Designing a minibinder against a DUF6504 domain

Tryptophan and arginine are awkward side chains to bind. Tryptophan offers a broad ring that favors nonpolar cover, while arginine combines a greasy stem with a charged tip that needs water or polar partners. The site considered here, on a DUF6504 domain-containing protein from an Armatimonadota bacterium, has both close together, along with exposed strands and acidic residues. A binder has to suit all of them at once.

The target sequence: MIDRGIQVILNSRHSPVAFEWQGRMRRVKEVQECWRLAGAWWDGAGERTFFRVLTTHGGIYELCFDHAKSAWTLSRVTD

The starting design, an 85-residue minibinder: SELELYKLESEIRRLAKKLMKMIKSGASSSELNKEMRKIKRLIKNFRRLSNKVKSSSFYLYLDASYQSFQRGYKELEKKIKRLNQ

The predicted pose of the binder on its target:
Amino acid sequence: MIDRGIQVILNSRHSPVAFEWQGRMRRVKEVQECWRLAGAWWDGAGERTFFRVLTTHGGIYELCFDHAKSAWTLSRVTD
Amino acid sequence: SELELYKLESEIRRLAKKLMKMIKSGASSSELNKEMRKIKRLIKNFRRLSNKVKSSSFYLYLDASYQSFQRGYKELEKKIKRLNQ
Repeated sequence: MIDRGIQVILNSRHSPVAFEWQGRMRRVKEVQECWRLAGAWWDGAGERTFFRVLTTHGGIYELCFDHAKSAWTLSRVTD
Repeated sequence: SELELYKLESEIRRLAKKLMKMIKSGASSSELNKEMRKIKRLIKNFRRLSNKVKSSSFYLYLDASYQSFQRGYKELEKKIKRLNQ
């Protein structure tokens, strides 16, 4: 499990299209899955949205958006 | 439209925050259930509109939102039932 802050580039519909990891920009080929974990979405605390993405180079990554912090982290890498 | 979906999400969150304030202030079970029905209707409308979206990645995001709303709705129901005991 990796939980490090990252830079993510979104399209106009808030879907990731690229992200920076290990000094390299990784391009998203496909969003395979999206899910949301929320402890208390009615007050916004603890709400996070996860995207499982396939990159153009074949890696699979889980990107996490923390709604309270407005920040992205990389939560998992599957090469 | 995409704008209408974002408005529905915002309204669902607003009503849920209102409901939590009503719980803390001791609102009656009848008042709480009335607000819960409003939230349920908005979640149904959110799902209906999200099913019309053509973009697969945007639909995945909207489906994730819907599933989260449904889970949260059930948790709110449990909270209200405990208050009525």

All structures and binding outcomes here were predicted by computation, and none was measured in an assay.

The starting model met the target with its first and third helices. Helix 1 lay against the target's W41 and W42, which sit in a helix, and formed salt bridges nearby. Helix 3 ran from the target's strand residues V31, C34 and R36 to the same tryptophans. Each variant was made from the best design so far, called the baseline, and compared with it. All mutations were in the binder. Both chains have an R13, so I always say whose is meant.

1. Adding L60Q to the binder was predicted to make binding weaker. In helix 3, the leucine had rested against the target's V31, a natural pairing of two nonpolar side chains. With glutamine, the complex could not be modelled with confidence, so there were no new contacts to interpret. A polar amide is plausibly poor cover for a valine. The starting design remained the baseline.

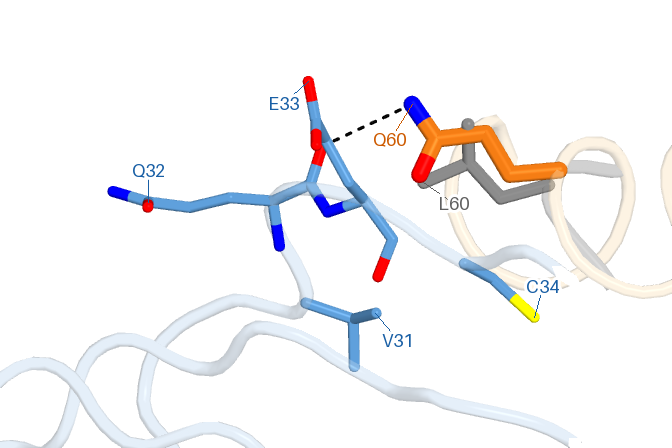
L60Q near the target's V31, Q32, E33 and C34, with the old side chain in gray, the new one in orange and target residues in blue. These views use one predicted model apiece and draw its polar contacts as dashes; the discussion ignores those that don't recur across predictions.

2. For the S56K variant, the predicted strength of binding grew. The serine, at the start of helix 3, had made no consistent contact, whereas the longer, positively charged lysine formed a salt bridge with the target's E30. That new pairing probably accounted for the gain. Elsewhere, binder S57 picked up a hydrogen bond to the target's S15, and binder K17 eased away from the target's W42. This variant became the baseline.

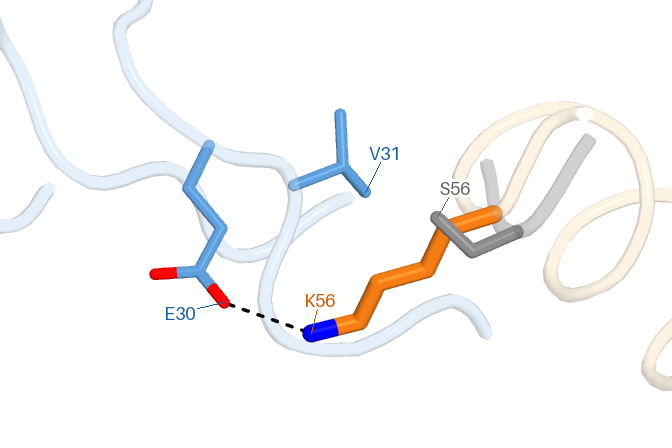
S56K beside the target's E30 and V31.

3. Following K17I and L60S, modelled binding was greatly reduced. K17, in helix 1, had only grazed the target's W42, while L60 had covered its V31. No reliable binding arrangement emerged for the variant. Serine is small and polar, so the result fitted a need for nonpolar bulk at position 60, although K17I may have contributed. Neither mutation was kept.

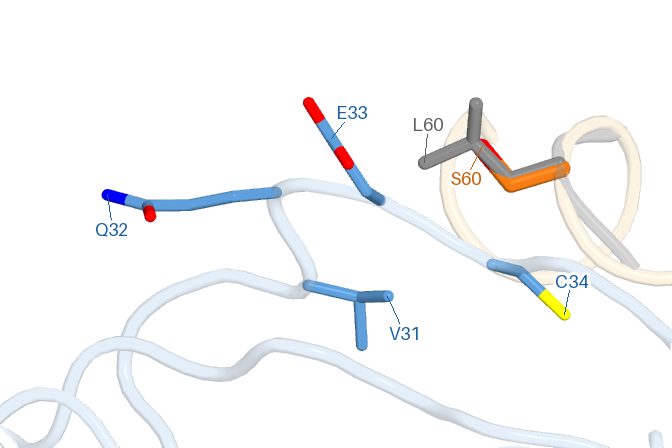
L60S near the target's V31, Q32, E33 and C34, with the variant laid onto the earlier design's pose.

4. With R13H and L76F, predicted affinity decreased relative to the baseline. The binder's R13, in helix 1, had lain against the target's W41, hydrogen-bonded to that residue's backbone and formed a salt bridge with E47, despite sitting near the like charge of the target's R36. Histidine, shorter and mostly neutral, kept only the packing. In helix 3, F76 touched the target's W42 as leucine had. New hydrogen bonds appeared from binder Y6 and S68, but apparently did not compensate. Losing the arginine's polar contacts seemed the likelier cause, and the pair was dropped.

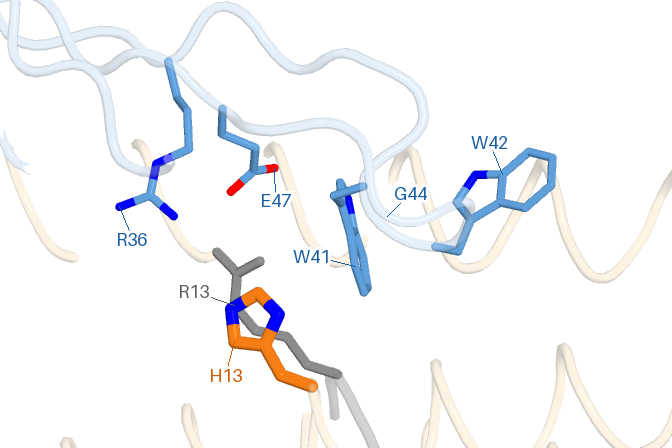
R13H among the target's R36, W41, W42 and E47.

5. The variant carrying S57A and L60Q was predicted to be a much weaker binder. Both original helix 3 residues had touched the target's V31, and S57 had also hydrogen-bonded to its S15. The variant's placement on the target was too uncertain to read. L60Q had already been unfavorable alone, so this result said little about alanine at position 57. The baseline stayed as it was.

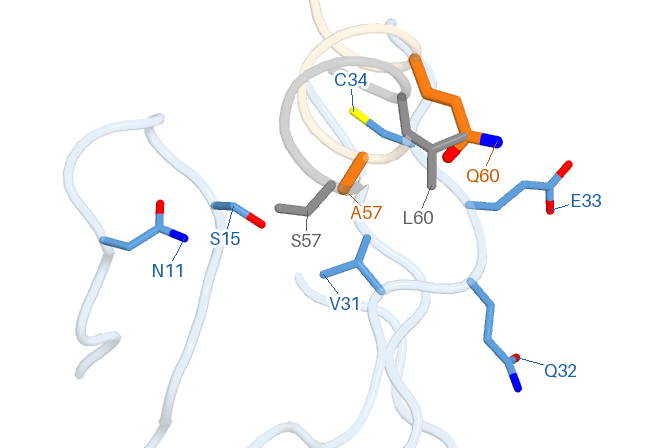
L60Q and S57A near the target's S15, V31 and C34.

6. Here F58D and G72Y, both in helix 3, kept predicted binding about steady. Like the phenylalanine, D58 lay against the target's R13, and it added a hydrogen bond to S15. Y72 reached the target's W41 and W42, which glycine had scarcely met, and binder S68 and E75 also gained contacts there. However, binder I12 and A16 lost their packing on the tryptophans, and binder R13 lost its hydrogen bond to the W41 backbone. The gains and losses may have cancelled, and neither mutation was carried forward.

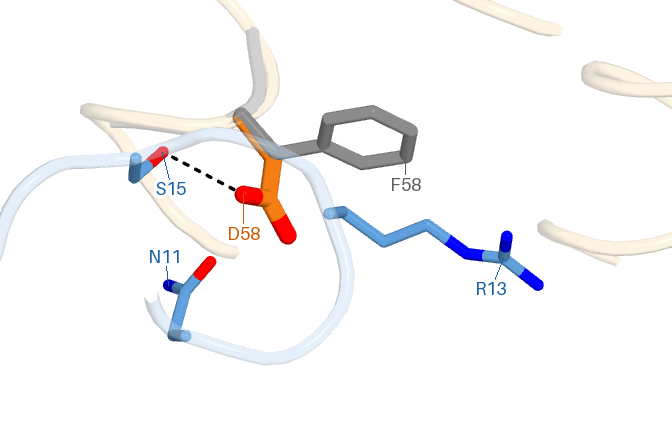
F58D beside the target's N11, R13 and S15.

7. Adding Y6Q and Y73L was expected to leave binding much the same. In helix 1, the tyrosine had leaned on the target's H14, and glutamine had no lasting contact in its place. Position 73, in helix 3, only brushed the target's W41 with either side chain. Both rings therefore looked peripheral to binding. The baseline was unchanged.

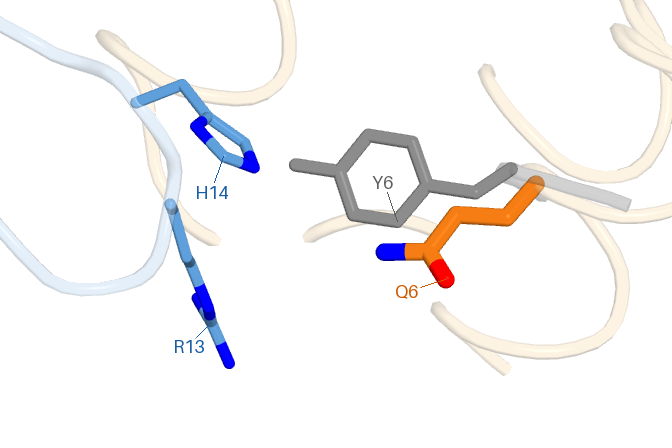
Y6Q near the target's R13 and H14.

8. For the M20F and S57I variant, the computed strength of binding shrank sharply. M20, in helix 1, had rested on the target's W42, and S57 had sat against its S15 and V31. The model gave no trustworthy arrangement for the new complex. A rigid ring in place of flexible methionine, or a branched side chain in place of small serine, could have crowded the interface, but the two could not be told apart. Both were discarded.

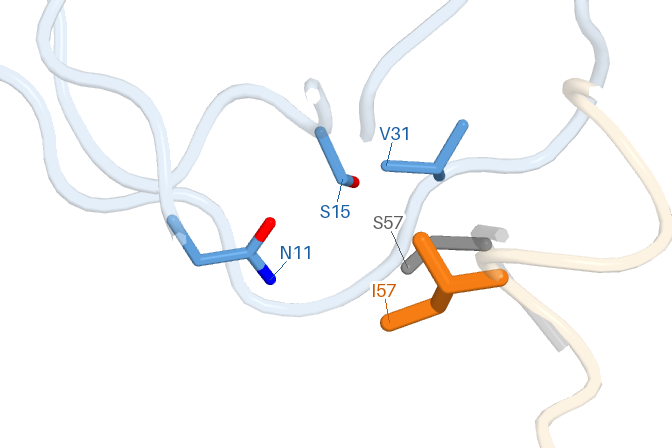
S57I near the target's N11, S15 and V31.

9. Following Y6F and E77I, predicted binding was essentially unaltered. Phenylalanine kept the tyrosine's contact with the target's H14 and also touched the target's R13, while binder Y61 lost contact with the target's T49. Position 77, in helix 3, had no steady partner before or after. Together with variant 7, this suggested that the target was fairly indifferent to position 6. Neither mutation was adopted.

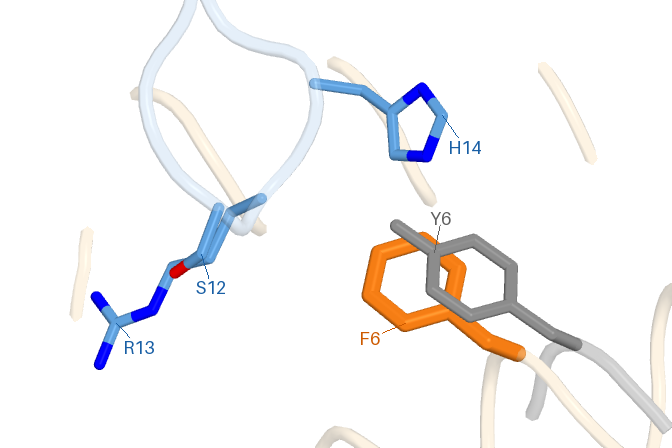
Y6F beside the target's S12, R13 and H14.

10. With E2D and S68M, predicted affinity increased greatly over the baseline. Near the start of helix 1, aspartate kept the glutamate's salt bridge to the target's R13 but lost its packing there. In helix 3, S68 had touched the target's R36 and made a backbone hydrogen bond to W41. Methionine preserved both and also packed against A38, W41 and E47, while binder Y61 and A64 gained packing on the target's R36. A flexible, nonpolar side chain filling the space between arginine and tryptophan was the likeliest explanation, though neither mutation was tested alone. Both entered the baseline.

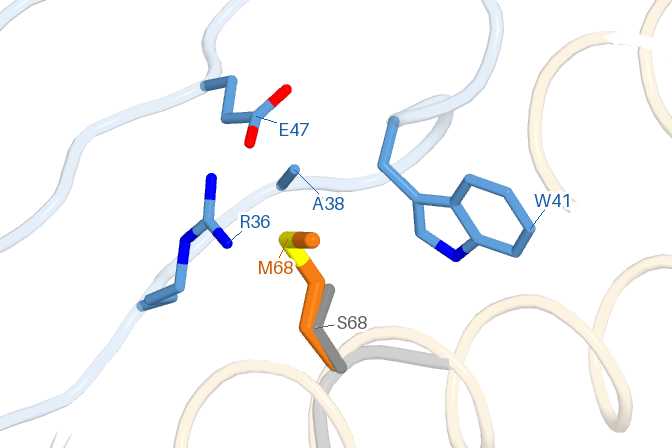
S68M among the target's R36, A38, W41 and E47.

11. The F58N variant was predicted to be a far weaker binder than the baseline. Asparagine still touched the target's R13, as phenylalanine had, and the only contact lost was between binder Y6 and the target's H14. The contacts did not explain so large a drop. An aromatic ring and a negative charge can each pair favorably with arginine, and asparagine offers neither. That might reconcile this result with the tolerated F58D, although that came with a second mutation and an earlier baseline. F58 stayed.

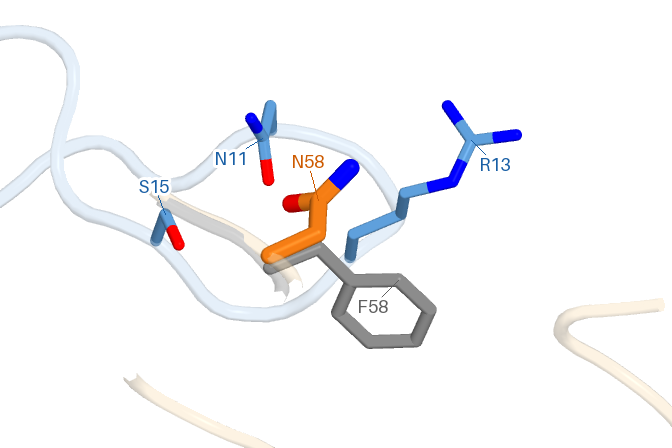
F58N beside the target's N11, R13 and S15.

12. Here Y61R and S65D lowered predicted binding substantially. In helix 3, Y61 had spread across the target's C34, R36, T49 and F51 and hydrogen-bonded to R36. Arginine retained only the C34 contact and found a hydrogen bond to the backbone of the target's R13. D65 turned the serine's hydrogen bond with the target's R36 into a salt bridge, but binder Y6, A64 and M68 all lost some packing. The new charge pair seemed a poor exchange for the ring's broad coverage, though either mutation could have done harm. The pair was rejected.

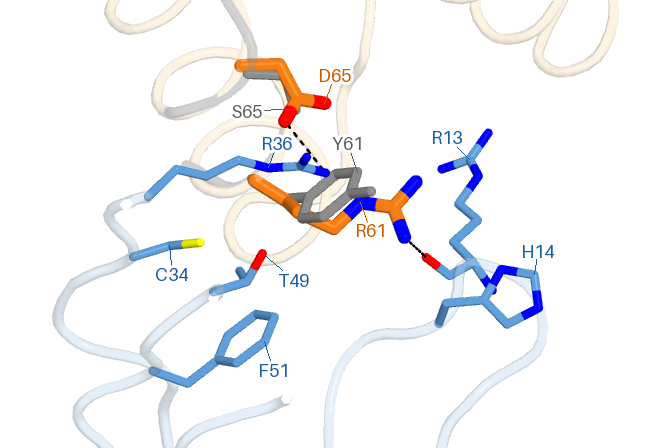
Y61R and S65D near the target's R13, C34, R36, T49 and F51.

13. Adding A64G and R71I to helix 3 was predicted to make binding much weaker. The alanine had nestled against the target's C34, W35 and R36, whereas glycine hardly reached R36. R71 had hydrogen-bonded to the backbone of the target's R36, which an isoleucine side chain cannot do. Binder Y61 gained a contact with the target's H14, but both mutated positions had lost their hold, and glycine may also have loosened the helix. Neither mutation was retained.

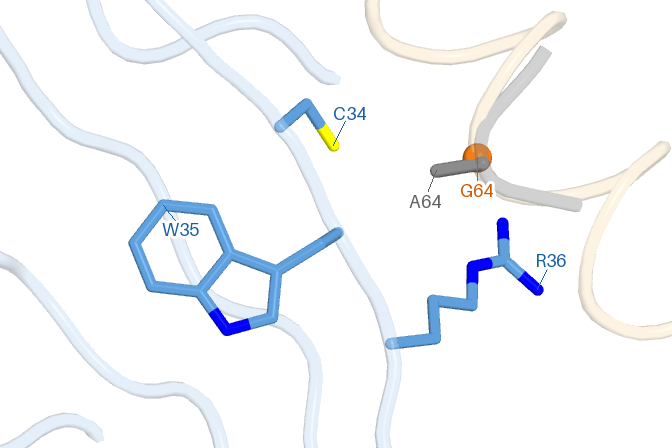
A64G against the target's C34, W35 and R36.

14. For the S55D and S57A variant, the modelled strength of binding grew. Position 55, in the loop before helix 3, only skimmed the target's R13 before and after. A57 packed on the target's V31 just as serine had, and in this baseline the serine had no hydrogen bond to S15 to lose. Binder Y6 let go of the target's H14. These contacts gave no clear reason for the gain. Aspartate may have attracted the nearby arginine or stabilized the start of the helix, and alanine suits both a helix and a valine neighbor. Both mutations joined the baseline.

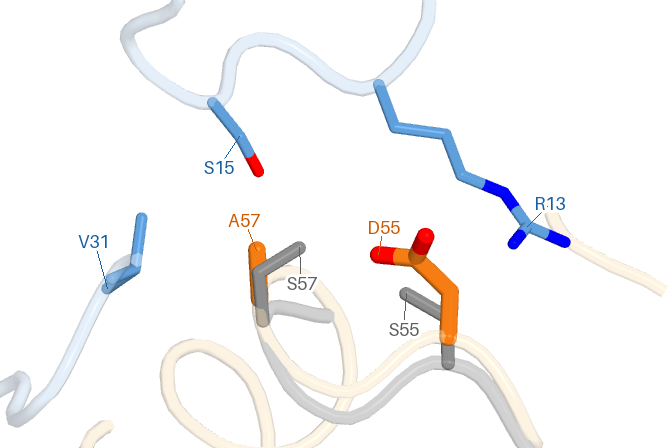
S57A and S55D near the target's R13, S15 and V31.

15. Following E9D and K56W, predicted binding was reduced. E9, in helix 1, had formed a salt bridge with the target's R36, and the shorter aspartate apparently could not reach it. Tryptophan gave up the lysine's salt bridge with the target's E30 for a glancing contact with V31. Either loss could have mattered, and the second agreed with variant 2. E9 and K56 were kept.

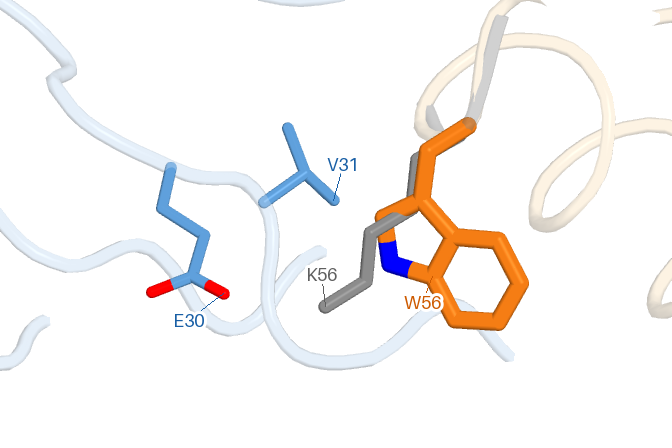
K56W near the target's E30 and V31.

16. With M68W, predicted affinity decreased steeply relative to the baseline. Tryptophan touched the same target residues as methionine, R36, A38, W41 and E47, but the backbone hydrogen bond to W41 disappeared. Binder R13 also lost its packing on the target's W41, although binder L76 gained some, and binder E9 came near the like charge of the target's E47. The large, rigid ring probably forced its surroundings out of position. Methionine stayed.

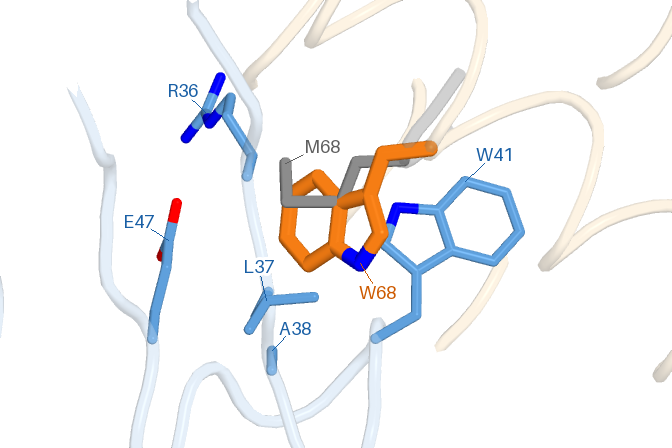
M68W among the target's R36, A38, W41 and E47.

17. The variant combining R13M and M68W was predicted to be a much weaker binder. In place of the binder's R13, methionine kept the packing on the target's W41 but lost the hydrogen bond to its backbone and the salt bridge with E47. W68 again lacked the backbone hydrogen bond, while binder K17 regained contact with the target's W42. Removing the like-charge pairing with the target's R36 evidently did not rescue M68W, and any separate cost of R13M was unclear. The baseline did not change.

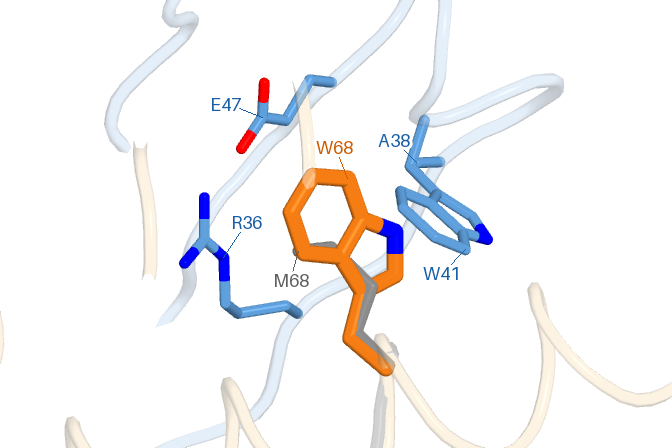
M68W beside the target's R36, A38, W41 and E47, in the variant that also carried R13M.

18. Here G72M kept computed binding roughly steady. Glycine had barely met the target's tryptophans, while methionine packed on W41, and binder M20, E75 and L76 gained contacts with that residue too. In exchange, binder I12 and R13 lost theirs. As in variant 6, bulk at position 72 seemed to rearrange the contacts around W41 without a net benefit. The mutation was not kept.

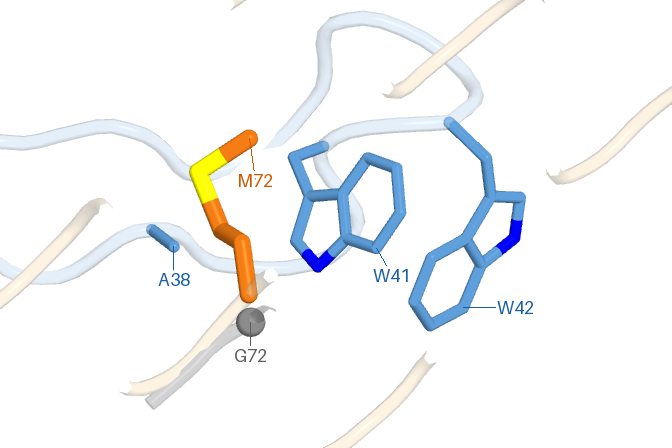
G72M near the target's A38, W41 and W42.

The best design overall was variant 14, which carried E2D, S55D, S56K, S57A and S68M. It was predicted to bind far better than the starting design, and its interface was modelled with confidence.

The final sequence: SDLELYKLESEIRRLAKKLMKMIKSGASSSELNKEMRKIKRLIKNFRRLSNKVKDKAFYLYLDASYQMFQRGYKELEKKIKRLNQ

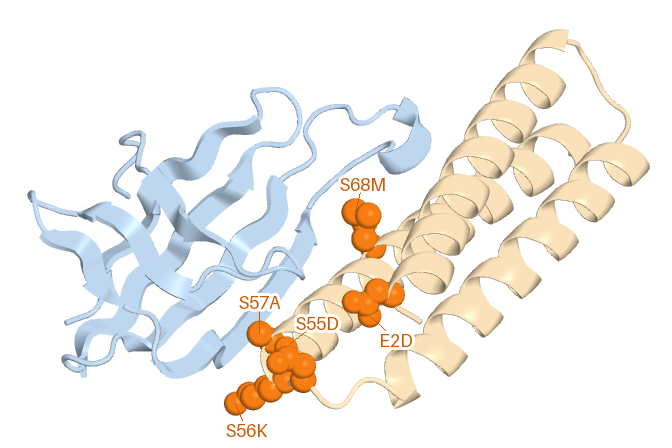
The final complex, with the target in pale blue, the binder in pale orange and the side chains that differ from the start as orange spheres.

For this target, the predictions favor a binder whose third helix covers the exposed strands with well-fitted side chains. That means leucine at 60 and a small residue at 57 against the target's V31, tyrosine at 61 across its C34 and R36, and alanine at 64 close to the strand. At 68 they favor flexible methionine between the target's R36 and W41. Binder I12, A16, M20, F69 and L76 supplied the remaining nonpolar cover for the tryptophans, though their individual worth was not established.

Around this core, the predictions favor charges with enough reach: lysine at 56 for the target's E30, glutamate at 9 for its R36, and arginine at 13 for its E47 and W41 backbone. The binder's S65 and R71 provided hydrogen bonds to the target's R36, while F58 and acidic residues at 2 and 55 lay by the target's R13. Apart from K56, F58, L60 and M68, these preferences rest on paired mutations or modelled contacts alone.

The predictions argue against polar residues at 60, asparagine at 58 and tryptophan at 68, and more tentatively against giving up the ring at 61 or the methyl group at 64. Changes at 6, 72, 73 and 77 brought no predicted benefit. Added bulk appeared to help only where it fitted without displacing the contacts already in place.